The target is a protein from the spiny lobster Panulirus ornatus, C-type lectin domain family 17, member A-like, and the sequence here may be a single domain of it.

Target sequence: MNHTLQLFLLLSALAAAQGSCPNGFVAVGNQCYLFSVEIGDKSSWDLARDACHLWDADLAVLDMDCNDNHHLITYIINKGWTSQLMWVGASDKAQEGMWMWIDGRPLDMTSNLWRAGEPTLGSSYDCAHLGYYNYDYPRIHLYDNSCSKDLYYICHYGAHARV

Starting design, an 82-residue minibinder: MSEAIKKAIEELKKALKEYGIKLDVEIDEDGKKVKVTVENEKKGKKKSKEFDAEEYIKKGDDEMAMRLIALHVLKLLKLIEE

The two are predicted to dock like this:
């Protein structure tokens, strides 16, 4: 634990000095992300969040009104990952129907980033991911799903909530 | 595997032992697979997982190798709590 934490701190210092992200994270716009598809890991939403915390990160949050989302989505499209379902840091587990990003911001439920008909009202689908199902390629949308489903996930470096 | 990884694993073993958890990490002779075993000695529960880390171990990417080891330790600890 101590030695692993020291390595993560060293990685942060090296990234700042070189203008690059910590080892394992890639620069997308001016942010650093780790995509678990690159390491072949699928996990439940909670376990994915715990994995991000282990790596000094948290699940990615999106700004539904901001151009910064287009950098992340464009990166995913350019990597050819549009069919890969990836957890992001949004859920309504605390209160059904009240979707919140893990940083405490409410989701804009009128955003067309949500796929039409999502989220499924009154369901046990309390966690959100990016991806697409069986539609015209290459659209990426936000979907709700069962939090227990094993999906790929996206970690955002330095986004770890301080509680 | 590098000396830095060996030291990091030994430190993790010592830390987990303070909580009654036995950790074993084995890398096969070909350097292709890593086997992680976690045992809660008080509850008598033991879980193991093998995973492929050949890409990172052979090119000496200590940081990614340790990230994968730590990830699998985390997952096994969660399984043992169940």
């Amino acid at each position: 634990m101590n030695h692993t934490l020291q390595l993560f701190l060293l990685l942060s210092a090296l990234a700042a000095a070189q203008g690059s992200c910590p080892n394992g994270f890639v620069a997308v716009g001016n942010q650093c992300y780790l995509f678990s598809v690159e390491i072949g890991d699928k996990s439940s939403w909670d376990l994915a969040r715990d994995a991000c915390h282990l790596w000094d990160a948290d699940l990615a949050v999106l700004d539904m009104d901001c151009n910064d989302n287009h950098h992340l989505i464009t990166y995913i499209i350019n990597k050819g990952w549009t069919s890969q379902l990836m957890w992001v840091g949004a859920s309504d587990k605390a209160q059904e129907g009240m979707w919140m990003w893990i940083d405490g911001r409410p989701l804009d439920m009128t955003s067309n980033l949500w796929r039409a008909g999502e989220p499924t009202l009154g369901s046990s689908y309390d966690c959100a991911h990016l991806g697409y199902y069986n539609y015209d390629y290459p659209r990426i949308h936000l979907y709700d799903n069962s939090c227990s489903k094993d999906l790929y996930y996206i970690c955002h470096y330095g986004a770890h909530a301080r509680v | 595997m590098s000396e830095a990884i060996k030291k990091a694993i030994e430190e993790l073993k010592k830390a987990l032992k303070e909580y009654g958890i036995k950790l074993d990490v084995e890398i096969d002779e070909d350097g292709k697979k890593v086997k992680v075993t976690v045992e809660n000695e008080k509850k008598g529960k033991k879980k193991s997982k093998e995973f492929d880390a050949e890409e990172y171990i052979k090119k000496g990417d200590d940081e990614m190798a340790m990230r994968l080891i730590a990830l699998h330790v985390l997952k096994l600890l969660k399984l043992i709590e169940e």

The site on the target combines a greasy helical face (Leu47, Leu54, Trp55) and nearby Ile39 with polar residues: Asn23, Asp41, Ser43 and Asp50. The binder starts by laying its third helix across them. All structures and effects on binding here come from a computational model, and none is measured.

Is Glu63Trp with Lys75Val expected to increase the binder's affinity for the target?

Result: No; a large decrease is expected, and the model cannot place the binder reliably. Glu63 rests against the target's Asn23. Lys75 forms a salt bridge with the target's Asp41, hydrogen-bonds to Ser43 and the Lys42 backbone, and touches Leu47. Valine cannot supply those polar bonds, a plausible cause, though the bulky tryptophan may contribute.

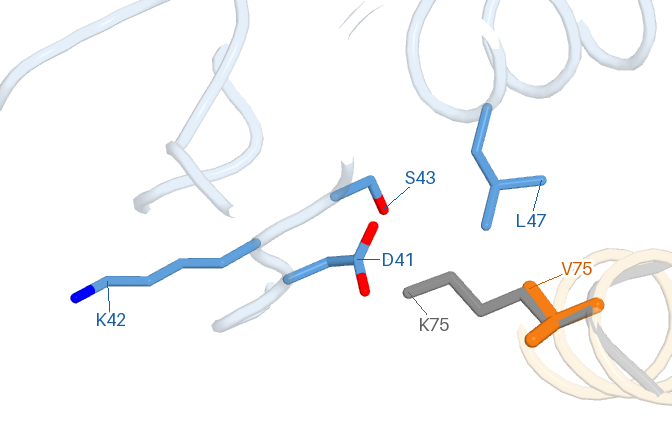
Lys75Val overlaid on the earlier pose by target Asp41, Lys42, Ser43 and Leu47, with the old side chain gray, the new one orange and target residues blue. In every panel, a dashed line is a polar contact in that particular model; the description keeps to bonds found in a majority of the models.

Is Ala70Lys predicted to be affinity-enhancing, affinity-reducing or affinity-neutral?

Result: Affinity-neutral, so the starting design stays. Alanine sits against the target's Leu54, whereas lysine only grazes it and the binder shifts. The longer side chain seems to be accommodated without adding anything useful.

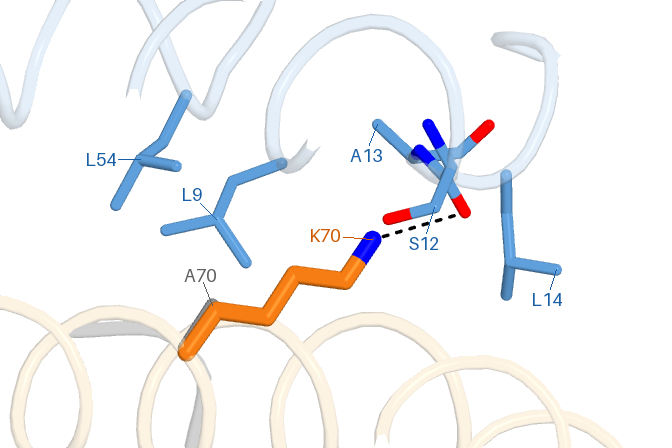
Ala70Lys near target Leu14 and Leu54, with the old binder overlaid on the new pose.

Does Glu63Lys with Arg67Leu weaken predicted binding?

Result: Yes, it does, and no reliable pose emerges. Arg67 lies against the target's Trp55 and hydrogen-bonds to the Asn23 backbone. Leucine cannot make that bond, and the charge at binder position 63 is reversed beside the same asparagine. Either change could be responsible.

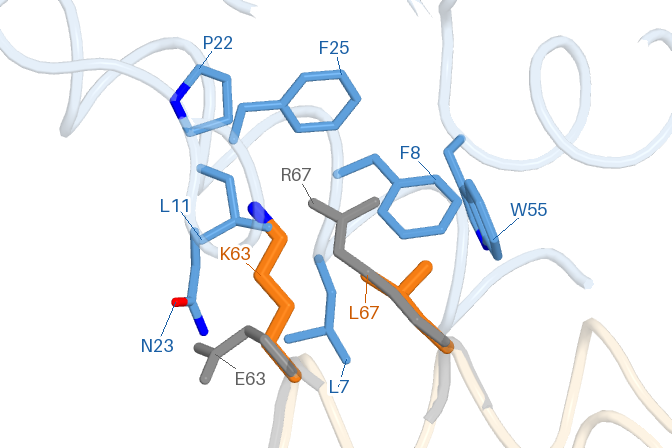
Arg67Leu and Glu63Lys overlaid on the earlier pose near target Asn23 and Trp55.

Is Arg67Val alone worth synthesizing for tighter binding?

Result: No, it is predicted to bind worse, again without a trustworthy pose. This time position 67 is isolated. Valine is short, uncharged and poorly suited to helices, and probably cannot span the target's Trp55 and Asn23 as arginine does.

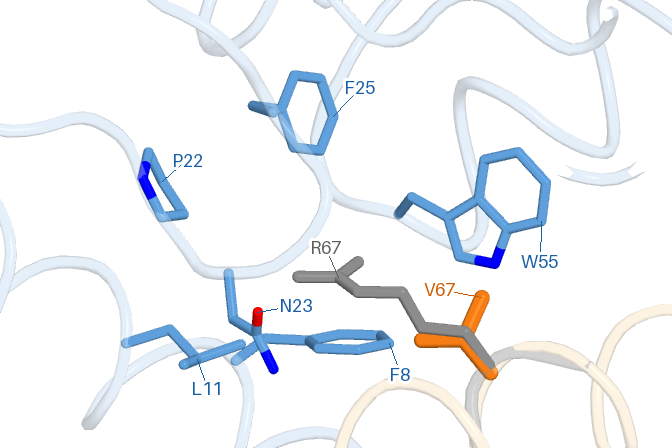
Arg67Val overlaid on the earlier pose near target Asn23 and Trp55.

How do Ile5Leu and Arg67Lys together affect the bound state?

Result: It is predicted to be stabilised, and this becomes the best design so far. Lys67 keeps the contact with the target's Trp55, though not the bond to Asn23; a long, positive side chain generally suits an aromatic ring. Binder position 5 makes no lasting target contact with either residue. The contacts do not explain the gain, and neither mutation can claim it alone.

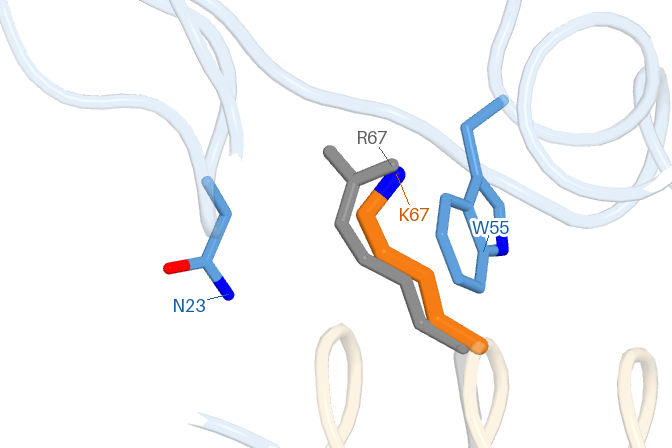
Arg67Lys beside target Asn23 and Trp55, with the old binder overlaid on the new pose.

True or false: with Lys67Glu and Leu74Thr, predicted binding falls below that of the best design so far?

Result: True, far below, and the pose becomes uncertain. Lys67 lies on the target's Trp55, and Leu74 against its Asp50 and Leu54. Glutamate brings a negative charge to the ring, while threonine offers less greasy surface; both could hurt.

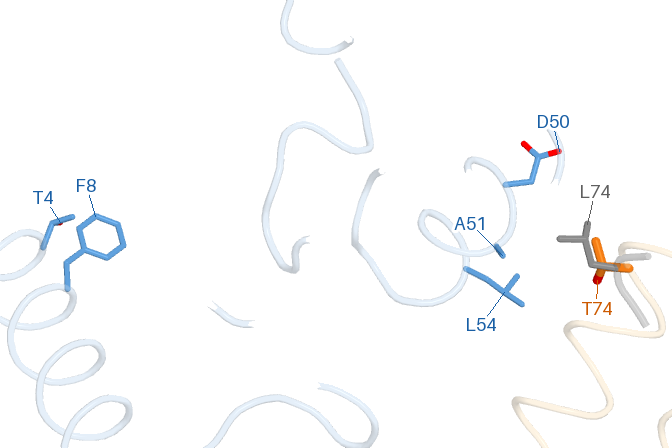
Leu74Thr near target Asp50, Ala51 and Leu54.

Is Glu63Phe with Lys67Leu expected to raise affinity?

Result: No; a decrease is expected. Phe63 touches the target's Leu14 and Asn23 but gives up glutamate's hydrogen bond to Asn23. Leu67 still meets the target's Trp55, now without a charge. Greasy contact apparently fails to replace the polar chemistry at one or both positions.

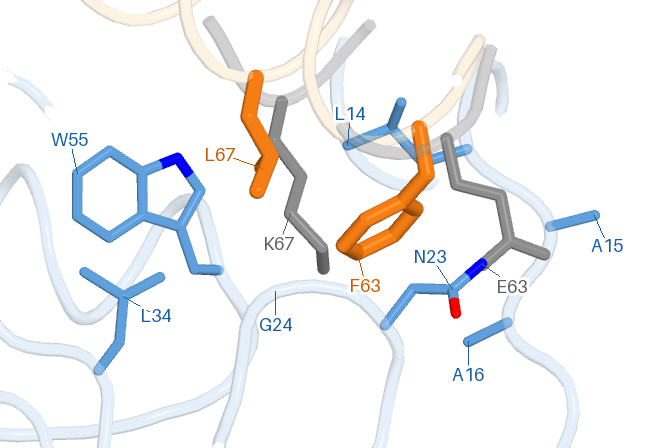
Glu63Phe and Lys67Leu near target Leu14, Asn23 and Trp55.

Which predicted category fits Tyr19Lys: affinity-enhancing, affinity-reducing or affinity-neutral?

Result: Affinity-enhancing, and it is carried forward. Tyr19, in the binder's first helix, leans on Gln6 in the target's N-terminal helix, which lysine scarcely reaches. Meanwhile the binder's Leu12 and Val73 gain contact with the target's Leu7. Removing the ring may let these greasy surfaces settle together.

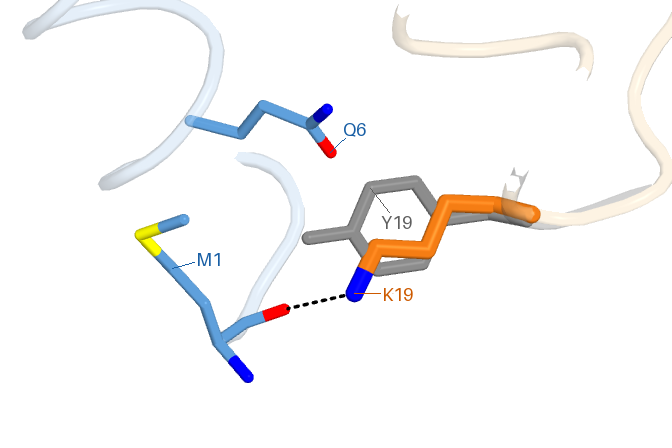
Tyr19Lys near target Met1 and Gln6, with the old binder overlaid on the new pose.

Does Ala8Tyr with Ala15Met weaken binding in the model?

Result: No, predicted binding looks unaffected, and the pair is not kept. The pose shifts: binder position 8 goes from touching the target's Leu14 to brushing Leu11, and position 15 moves from Gln6 to Leu11. The binder's Lys19 gains the target's Leu7, but its Leu12 and Val73 lose that residue, and its Ala70 loses Leu11. Gains and losses seem to cancel.

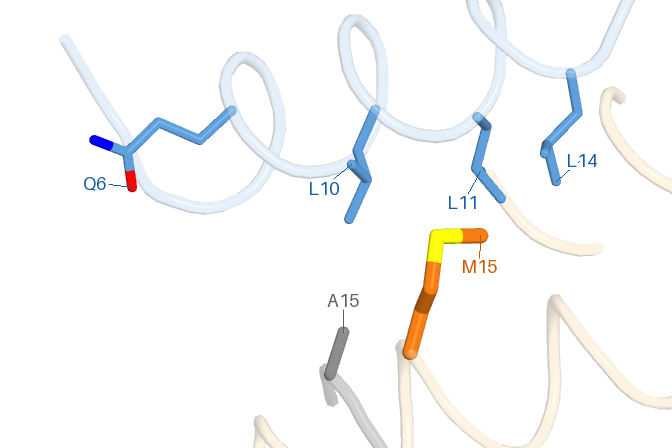
Ala15Met near target Gln6, Leu10, Leu11 and Leu14.

Is a variant with Ala15Met, Lys19Asp and Val38Ala worth making for tighter binding?

Result: Yes, the prediction suggests so, and all three are kept. Met15 retains alanine's contact with the target's Gln6 and adds Leu10. Where lysine only skimmed Gln6, Asp19 touches the target's Met1 and hydrogen-bonds to His3. Binder position 38, in a strand, stays out of contact. Elsewhere, Lys67 gains a hydrogen bond to the target's Asn23 backbone as Glu63 loses its bond to that residue. A closer fit to the N-terminal helix is a plausible reason, but the credit is shared.

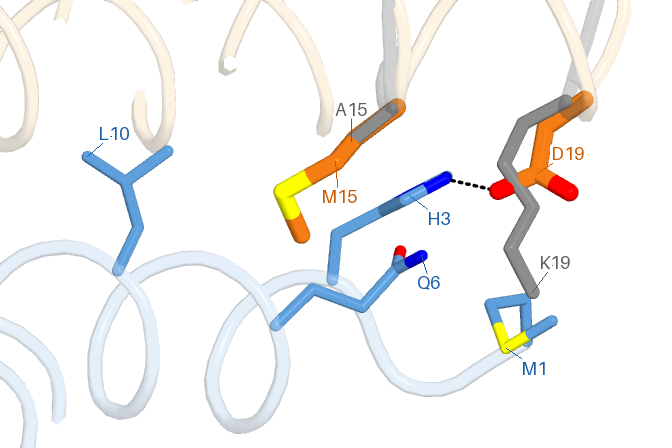
Lys19Asp and Ala15Met beside target Met1, His3, Gln6 and Leu10.

What do Glu55Lys and Leu74Met do to the bound state?

Result: The model predicts stabilisation, and both join the best design so far. Glu55, in the binder's second helix, has no steady partner, whereas Lys55 forms a salt bridge with the target's Glu38. Flexible Met74 keeps leucine's contacts with the target's Leu7 and Asp50 and trades Thr4 for Ala51. Better charge pairing, better fit or both may account for the gain.

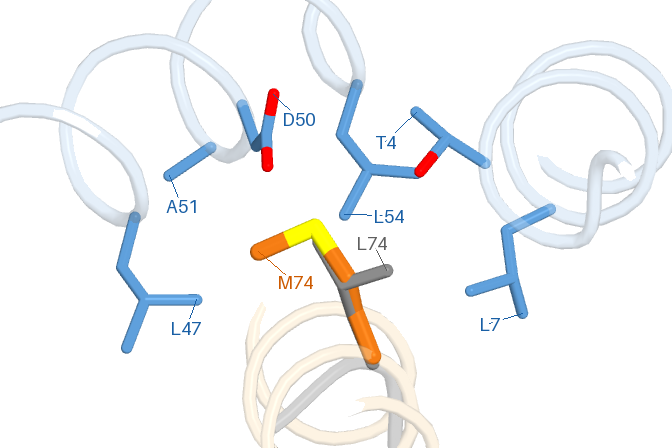
Leu74Met among target Thr4, Leu7, Asp50 and Ala51.

True or false: with Leu71Met and Leu77Val, the binder is no longer predicted to bind as well as the best design so far?

Result: False; it is predicted to bind about as well, and neither is adopted. Met71 keeps the target's Asp41 and Trp55 but loses Ala51, and Val77 touches the target's His3 as leucine does. The binder's Lys75 loses its bond to the Lys42 backbone. These conservative hydrophobic swaps seem tolerable.

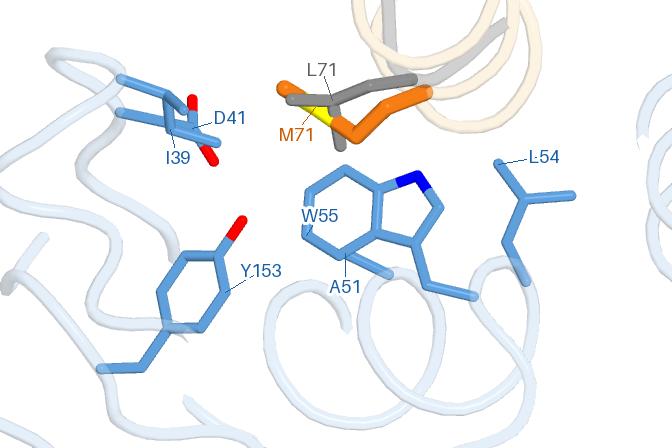
Leu71Met near target Asp41, Ala51 and Trp55.

Should we expect higher affinity from Leu12Ala with Glu63Ser?

Result: No; lower affinity is expected. Leu12 covers the target's Leu7 and Leu10, while alanine meets Phe8 instead. Ser63 keeps the target's Asn23 but loses Ala15. Although the binder's Ala70 gains Leu54, its Glu11 loses Leu10, Met74 loses Leu7, and Lys67 loses its bond to Asn23. Shrinking both side chains probably loosens the fit, notably along the target's N-terminal helix.

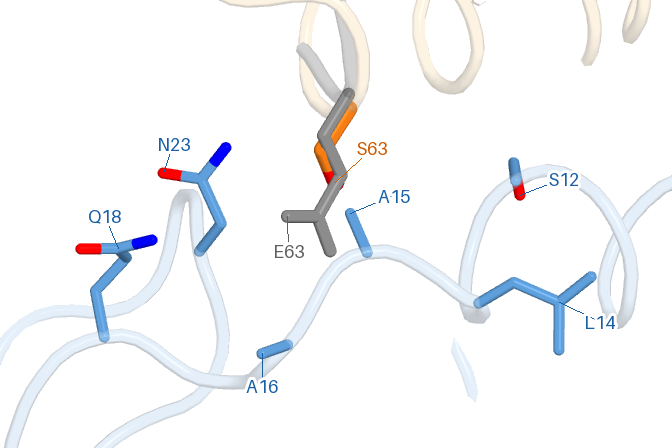
Glu63Ser near target Ala15 and Asn23.

How would you classify Asp30Glu: predicted to enhance affinity, reduce it or leave it alone?

Result: Affinity-neutral in the model, and it is not kept. Neither residue in this binder loop holds a contact with the target, and the charge is the same, so little change makes sense.

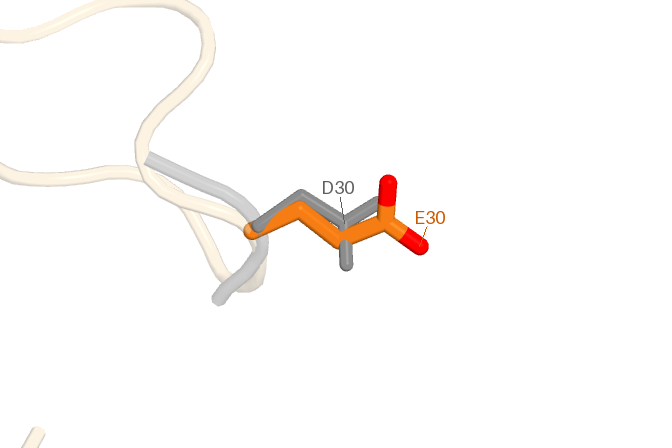
Asp30Glu, with no target residue near enough to draw.

Do Leu68Trp, Leu71Phe and Glu81Arg together weaken predicted binding?

Result: Yes, greatly. Trp68 extends from the target's Ile39 to Asp41 and Trp55, Phe71 keeps leucine's partners (Asp41, Ala51, Trp55), and Arg81 hydrogen-bonds to the target's His3, which glutamate hardly touches. However, the binder's Asp19 loses Met1 and its Met74 loses Leu7. The contacts do not readily explain so large a drop; the two rings may crowd the site.

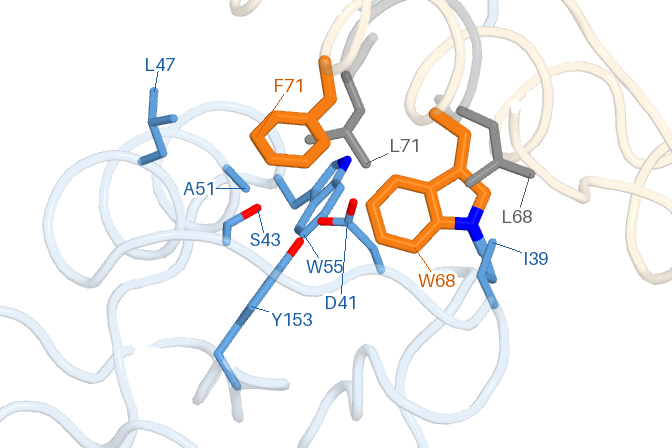
Leu71Phe and Leu68Trp near target Ile39, Asp41, Ala51 and Trp55.

Would Met74Tyr with Lys75Ala be worth synthesizing for tighter binding?

Result: No, it is predicted to bind far worse. Tyr74 hydrogen-bonds to the target's Thr4 and Asp50 and spreads onto Leu47 and Leu54, giving up Ala51. Ala75 abandons all of lysine's partners, including the target's Asp41. The binder's Lys78 also loses its salt bridge to Asp50, and its Glu63 leaves Asn23. The lost salt bridges plausibly outweigh the added contact, though tyrosine may itself disturb the fit.

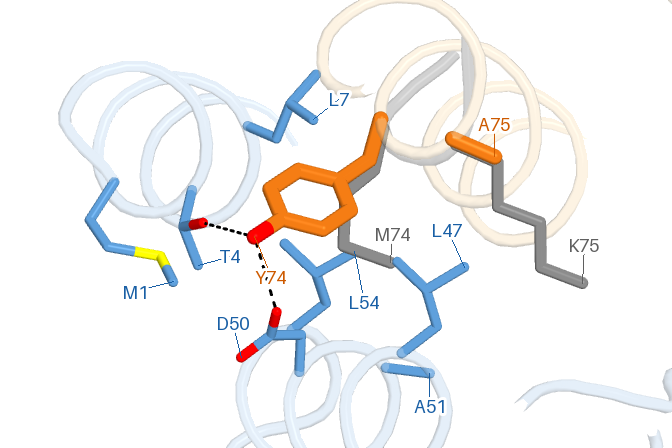
Met74Tyr and Lys75Ala, shown with target Thr4, Leu7, Leu47, Asp50 and Leu54.

How would you characterise the impact of Lys67Glu alone on the bound state?

Result: It is predicted to be strongly destabilised. Glutamate still touches the target's Leu11 and Trp55, but cannot donate lysine's hydrogen bond to the Asn23 backbone. Since the earlier Lys67 design does well without that bond, the reversed charge beside the aromatic ring probably matters too.

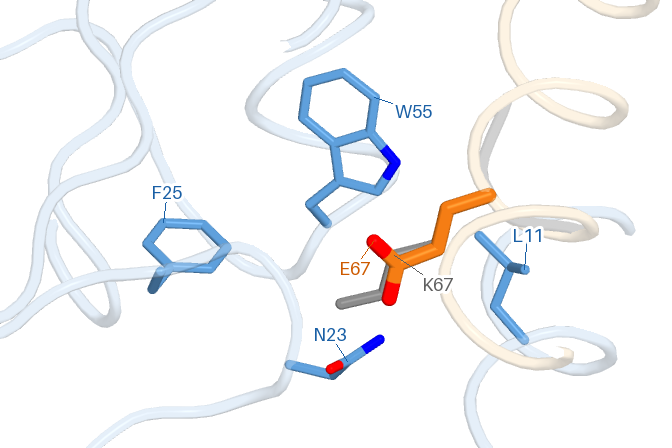
Lys67Glu near target Leu11, Asn23 and Trp55.

The best design overall carries Ile5Leu, Ala15Met, Tyr19Asp, Val38Ala, Glu55Lys, Arg67Lys and Leu74Met. It is predicted to bind far better than the start, with a confidently modelled interface.

Final sequence: MSEALKKAIEELKKMLKEDGIKLDVEIDEDGKKVKVTAENEKKGKKKSKEFDAEKYIKKGDDEMAMKLIALHVMKLLKLIEE

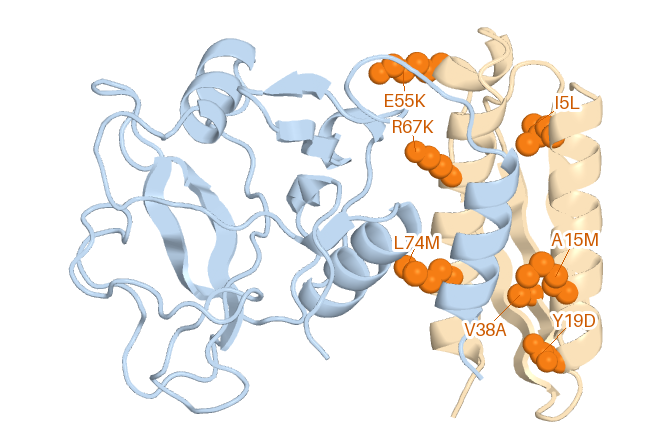
The final complex, with the target pale blue, the binder pale orange and side chains that differ from the start as orange spheres.

So what does this target want? The predictions favor a third helix with long, positive side chains: at binder position 67, against the target's Trp55 and Asn23 backbone; at 75, by Asp41 and Ser43; and at 78, by Asp50. Position 67 has the clearest evidence, since valine and glutamate each lower predicted binding alone. Position 75 changes only alongside other mutations, and 78 is never varied. Between them, the predictions favor medium-sized hydrophobic residues: leucine at 68, leucine or methionine at 71, and methionine at 74.

The target's N-terminal helix offers a second surface. There the favored design places Leu12 over the target's Leu7 and Leu10, Met15 by Gln6, and Asp19 within hydrogen-bonding reach of His3 and Gln6. Elsewhere, the binder's Lys55 pairs with the target's Glu38, and its Asp61 and Glu63 flank Asn23.

The predictions argue against a negative or short greasy residue at binder position 67. More tentatively, because these mutations come in combinations, they disfavor removing Lys75, shrinking Leu12, replacing Glu63, or putting aromatic rings at 68, 71 and 74, even when those rings touch more of the target.